Mutating a minibinder against an MXAN-0049 immunity domain protein

The target is the Immunity MXAN-0049 protein domain-containing protein from Rhodobacterales.

Target sequence: MPTKLLRKGPGIKRAKLLDVNRWRGFLVCQTFKDIVEEFEPGVHQFFPMEYYDSKGEKKIGEGYWMIICQRLDTLHDTLCIPPRNERGFIDDFNEEYADRDKSLDRVVFSKEKAAGYHMWHDKFYPGANLFSNELAERLIGAGLTGLYAKKYKEA

Starting binder: MLEELMQRFFAADEDEADEIIDEIAKAGYTHEDVYEYLLDNNIESVGEMKDIIFEYLKQNQREAKKAGKPKYTPKKSYKEFRKEYLAKQ

Computed backbone of the complex, before any changes:
Amino acid sequence: MPTKLLRKGPGIKRAKLLDVNRWRGFLVCQTFKDIVEEFEPGVHQFFPMEYYDSKGEKKIGEGYWMIICQRLDTLHDTLCIPPRNERGFIDDFNEEYADRDKSLDRVVFSKEKAAGYHMWHDKFYPGANLFSNELAERLIGAGLTGLYAKKYKEA
Amino acid sequence: MLEELMQRFFAADEDEADEIIDEIAKAGYTHEDVYEYLLDNNIESVGEMKDIIFEYLKQNQREAKKAGKPKYTPKKSYKEFRKEYLAKQ
Repeated sequence: MPTKLLRKGPGIKRAKLLDVNRWRGFLVCQTFKDIVEEFEPGVHQFFPMEYYDSKGEKKIGEGYWMIICQRLDTLHDTLCIPPRNERGFIDDFNEEYADRDKSLDRVVFSKEKAAGYHMWHDKFYPGANLFSNELAERLIGAGLTGLYAKKYKEA
Repeated sequence: MLEELMQRFFAADEDEADEIIDEIAKAGYTHEDVYEYLLDNNIESVGEMKDIIFEYLKQNQREAKKAGKPKYTPKKSYKEFRKEYLAKQ
């Protein structure tokens, strides 16, 4: 695993260094790691990283490259709008919903399927690092920069 | 094959990587195909770029469906799409 990460790449070269960064992976500070380890000790991987400017000349920070080692199917089986397709994904191409008002779209997670887990990737909902409400409240309460939390419906 | 394209994508520089996304779209692969590859290979996300790439693939899939074609060459390159997407942020 590399121990140095350059601040460069599409949209990254001038990115502000934050407590949580998504440059070329999921990059977290010590406080984030400590809180996650409190909730799910030993579940996820954290690799120490040093951050450098785009030329690799000046150290600008440090933290951890986090790998979320928990993959779950936590979407609600029937309450998402548009509904889930046969592969399990929300069906963005459903013809009954082609001309819909997208403000009515609804992503719903299952309380039962997520119970007991605190941080995961969903098998069928791309684009989110998912947190239990309890873990999210602790991370937000820590005041970390770069942490953007959206609360999803659950049933 | 998607595996070959994805291996090339992760080995490529920024300009070549954009062109490989165009190849993925032209081959008819979807954001679902790419997401499953990332998960199956335990590849942590490509950061914020993943959202832009997936929106590009979704748009291409919609255009292909409207055109009634199994494969559809996007009218707009991924590089052009990304530039426009970021300008709206």

All structures and outcomes here are computed predictions, not measurements.

If you make Y35→L, E36→K, K58→L and Q61→M in the starting binder, our initial reference, predicted binding drops sharply. Y35 lies against the target's F89, Y125 and P126, E36 and K58 form salt bridges with its R87 and D92, and Q61 touches its F93. The candidate has no reliable pose. Losing a ring and both charge pairs could explain that, but the effects cannot be separated.

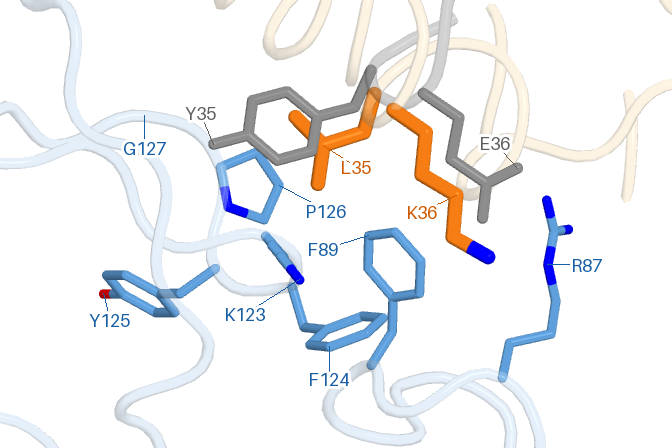
Y35→L and E36→K laid onto the earlier pose near target R87, F89 and P126, with old side chains gray, new ones orange and target residues blue. These views use one predicted model apiece and draw its polar contacts as dashes; the description keeps to bonds found in a majority of the models.

Under E32→A and E48→L, modelled binding is worse, and the docking becomes uncertain. E32, on the binder's third helix, pairs with target R87 and hydrogen-bonds to N85, neither of which an alanine side chain can do. E48, on the fourth helix, rests against target R22, so both mutations remove an acid beside an arginine.

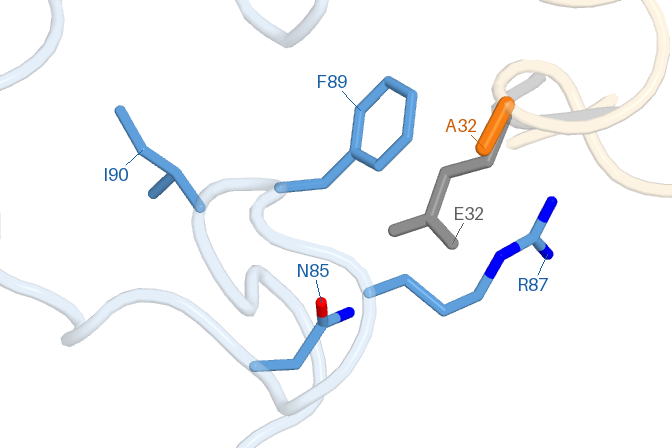
E32→A with target N85, R87 and F89.

Checked in silico, Y35→K alone looks like a large downgrade, with no dependable pose. The tyrosine both packs against the target and hydrogen-bonds to its D122 backbone. A flexible, charged lysine is probably a poor substitute for a flat ring between target F89 and P126.

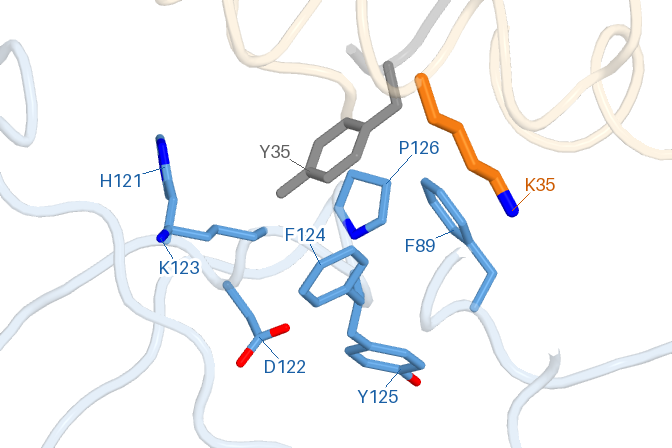
Y35→K with target F89, D122, Y125 and P126.

Q61→H against the reference gives the predicted advantage to the candidate, which becomes the new reference. Both side chains touch target F93, but an imidazole ring may suit that aromatic face better. Elsewhere, binder T30 reaches F93 and H31 hydrogen-bonds to target D92, while E14 leaves target P10, so the gain may partly reflect a small reseating.

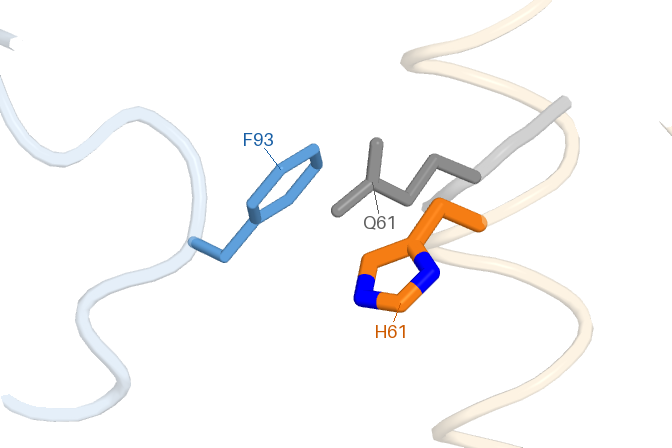
Q61→H with target F93.

Here is what E32→Q, N42→G, E44→Q and F54→E do together: they lower predicted affinity greatly. In the reference, E32 pairs with target R87, the loop residues N42 and E44 engage target R71, and F54 covers target P126. The candidate finds no convincing pose, plausibly because it neutralizes two acids and puts a charge on a nonpolar contact.

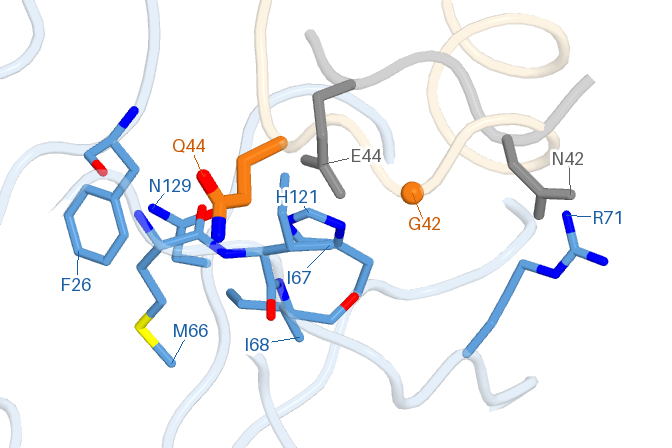
E44→Q and N42→G with target I67, I68, R71 and H121.

If you make Y35→K and K50→M, computed binding falls steeply. The ring against target F89 and P126 goes again, and methionine lacks the amine with which K50 can hydrogen-bond to the P126 backbone. No pose is trustworthy. Since Y35→K was already damaging alone, we learn little about position 50.

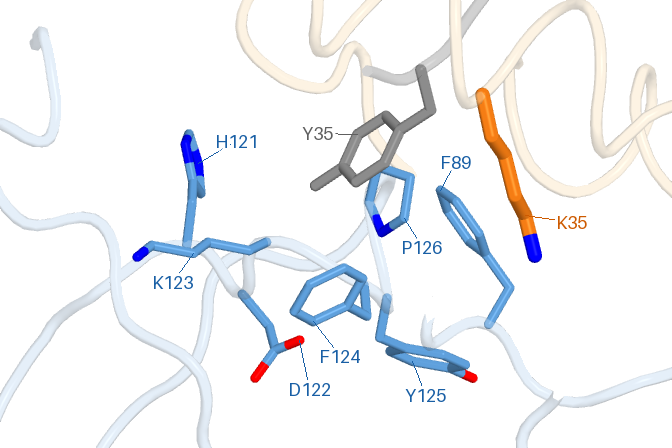
Y35→K with target F89, D122 and P126.

Under Y35→W and E36→W, predicted binding is better, and both tryptophans join H61 in the reference. W35 keeps the tyrosine's contacts with target F89, P126 and the D122 backbone, and adds H121, G127 and a hydrogen bond to the K123 backbone. W36 gives up the salt bridge to target R87 but lies against R87, F89, K123 and F124, also bonding to the K123 backbone.

Indole offers a broad face and an NH donor, which seems to suit this mix of rings and exposed backbone. The pair apparently outweighs the loss of a few contacts from binder lysines, including K65's salt bridge to target E95, though neither tryptophan can take sole credit.

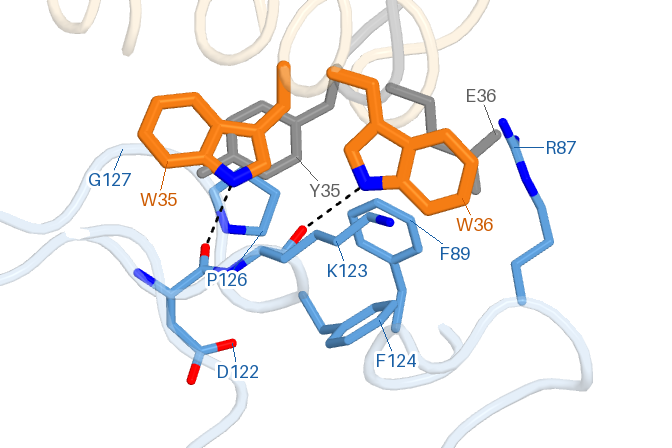
Y35→W and E36→W with target R87, F89, K123, F124 and P126.

In silico, W35→R, E44→W, F54→M and R82→M look like a major step down, leaving the binder without a credible pose. W35 and F54 both cover target P126, while E44 touches target I67 and R82 touches P10. Arginine at 35 is my first suspect, given the lysine result, but this candidate does not isolate it.

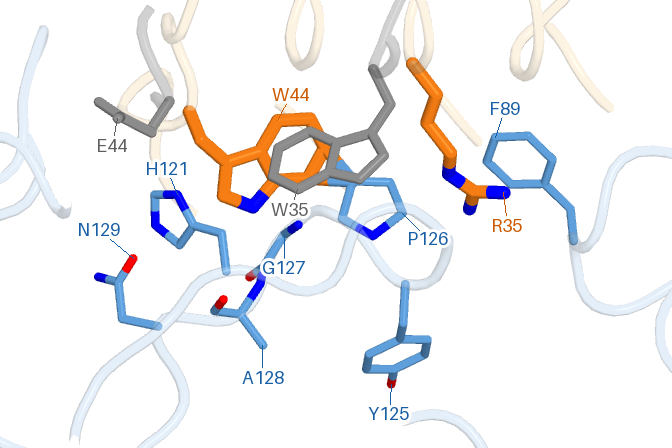
W35→R and E44→W with target F89, H121, Y125 and P126.

Set L39→K and R62→W against the reference, and the prediction strongly favors the reference. L39 nestles among target R71, H121 and K123, where another positive charge would probably be repelled. R62 hydrogen-bonds to the target's D92 backbone and lies on F93. The candidate's placement is too uncertain to show which change matters more.

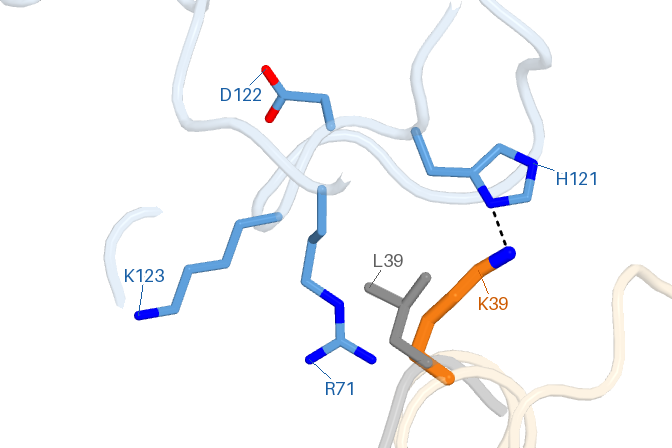
L39→K with target R71, H121 and K123.

The combination E32→Y, W35→Y, E44→H and V46→I cuts predicted affinity severely, and no clear pose emerges. Tyrosine at 35 supported a pose in earlier designs, so that reversion seems an incomplete explanation. Losing E32's salt bridge to target R87 may matter more. In the loop, E44 touches target I67, and V46 only grazes W23 through G25.

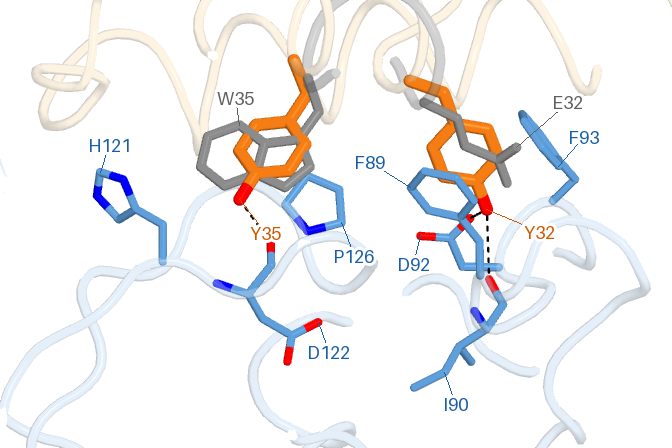
W35→Y and E32→Y with target F89, D92, H121 and P126.

If you make E32→S and K58→R, modelled binding goes down a long way, with no settled docking. Arginine preserves the positive charge beside target D92, whereas serine is short, neutral and unable to replace E32's pairing with target R87. That points toward position 32, without proving it.

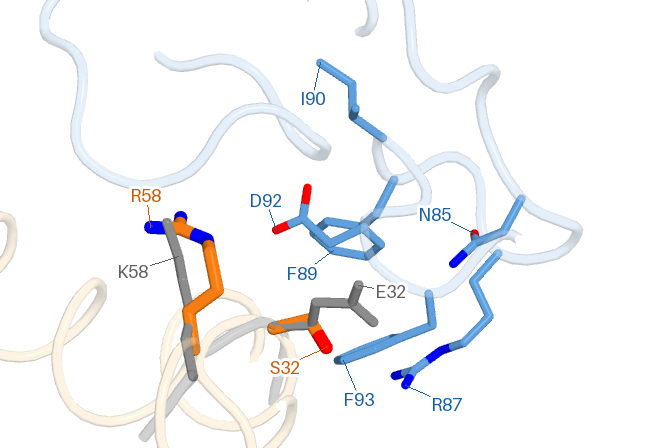
E32→S and K58→R with target N85, R87, D92 and F93.

Under W36→M and H61→E, predicted binding is worse, although the binder still docks. M36 keeps only target F89, losing R87, F124 and the hydrogen bond to the K123 backbone. E61 still touches target F93, but the T30 and H31 contacts that arrived with H61 disappear. New hydrogen bonds from binder S45 to the target backbone at F26 and M66 apparently do not compensate.

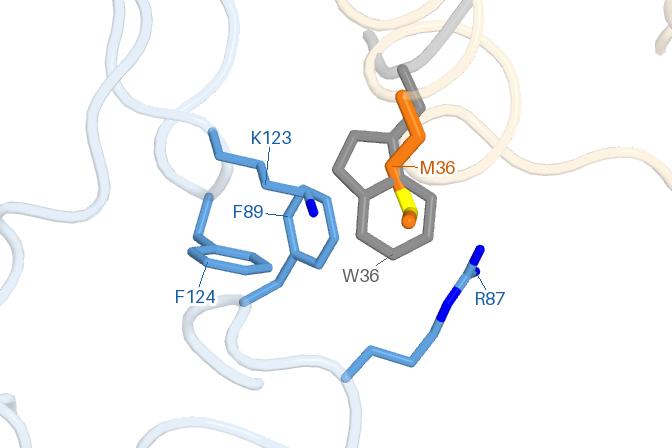
W36→M with target R87, F89, K123 and F124.

Checked computationally, E32→L and K65→E look like a heavy loss, and the pose becomes unreliable. Leucine cannot make E32's polar links to target N85 and R87. K65 lies on target F93 and hydrogen-bonds to its backbone, and reversing its charge near target E95 could add repulsion.

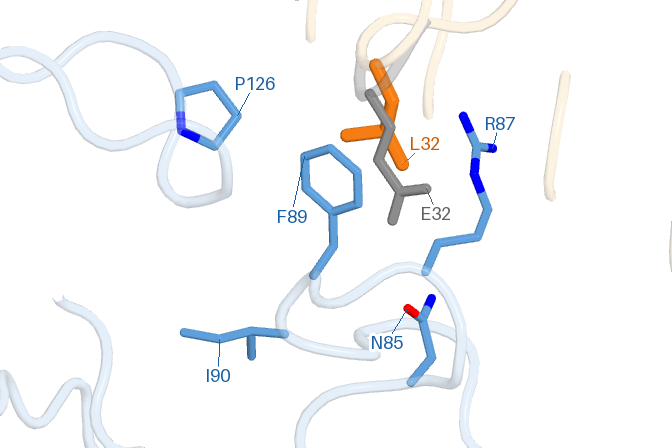
E32→L with target N85, R87 and F89.

Between the reference and D33→E with E48→G, the reference has a wide predicted advantage. E33 keeps the charge yet loses the aspartate's salt bridge to target R87, suggesting that length matters here. G48 loses both the packing and the backbone hydrogen bond with target R22, perhaps because glycine loosens the helix. Binder H31 also lets go of target D92, and L39 of K123.

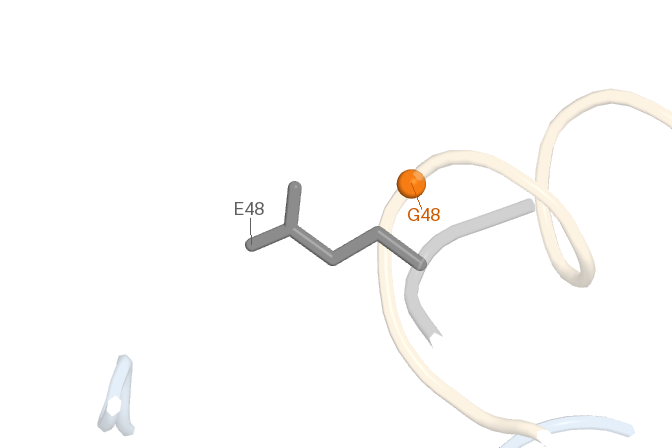
E48→G, with the old binder laid onto the new pose and no target residue close enough to draw.

Here is what E44→Q, E48→D, Y78→F and R82→K do: they raise predicted affinity, and all four are kept. Q44 still touches target I67, and adds H121 and a hydrogen bond to the I68 backbone, for which its amide is well suited. D48 trades a backbone hydrogen bond with target R22 for a salt bridge. Position 78 has no lasting target contact before or after, and K82 loses the arginine's contact with target P10.

Positions 44 and 48 are therefore the likelier contributors, though neither is tested alone. E44→Q also appeared in an earlier, much poorer candidate, a reminder that a group's outcome does not describe each member.

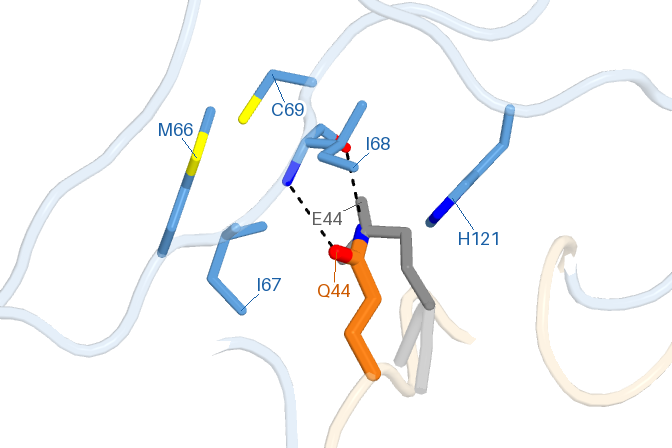
E44→Q with target I67, I68 and H121.

This last candidate is the best overall, with a confidently modelled interface and predicted binding far better than the start. It carries Y35→W, E36→W, E44→Q, E48→D, Q61→H, Y78→F and R82→K.

Final binder: MLEELMQRFFAADEDEADEIIDEIAKAGYTHEDVWWYLLDNNIQSVGDMKDIIFEYLKQNHREAKKAGKPKYTPKKSFKEFKKEYLAKQ

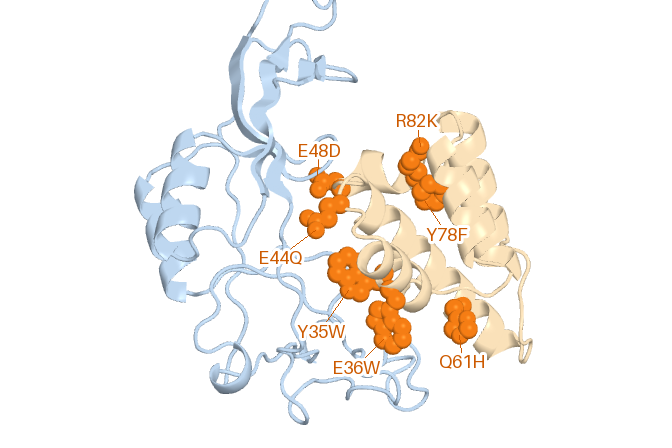
The whole final complex, with the target pale blue, the binder pale orange and side chains that differ from the start as orange spheres.

For this target, the predictions favor large aromatics at binder positions 35 and 36, best as a tryptophan pair covering target F89, F124 and P126 and bonding to the backbone at D122 and K123. Binder L39 and F54 supply nonpolar packing alongside. Around them, the favored design presents acids to the target's arginines: E32 and D33 to R87, D40 to R71, and D48 to R22. It also has an amide at 44 for the target's I68 backbone, and histidine at 61 against target F93, with binder H31, K58, R62 and K65 completing the patch at target D92 and F93.

The clearest thing to avoid is lysine at 35. Every candidate that replaces E32 also scores lower, although always with other mutations present. With the same caution, the predictions disfavor a positive charge at 39, a longer acid at 33, loss of the acid at 48, loss of the rings at 36 and 54, and acids at 61 or 65.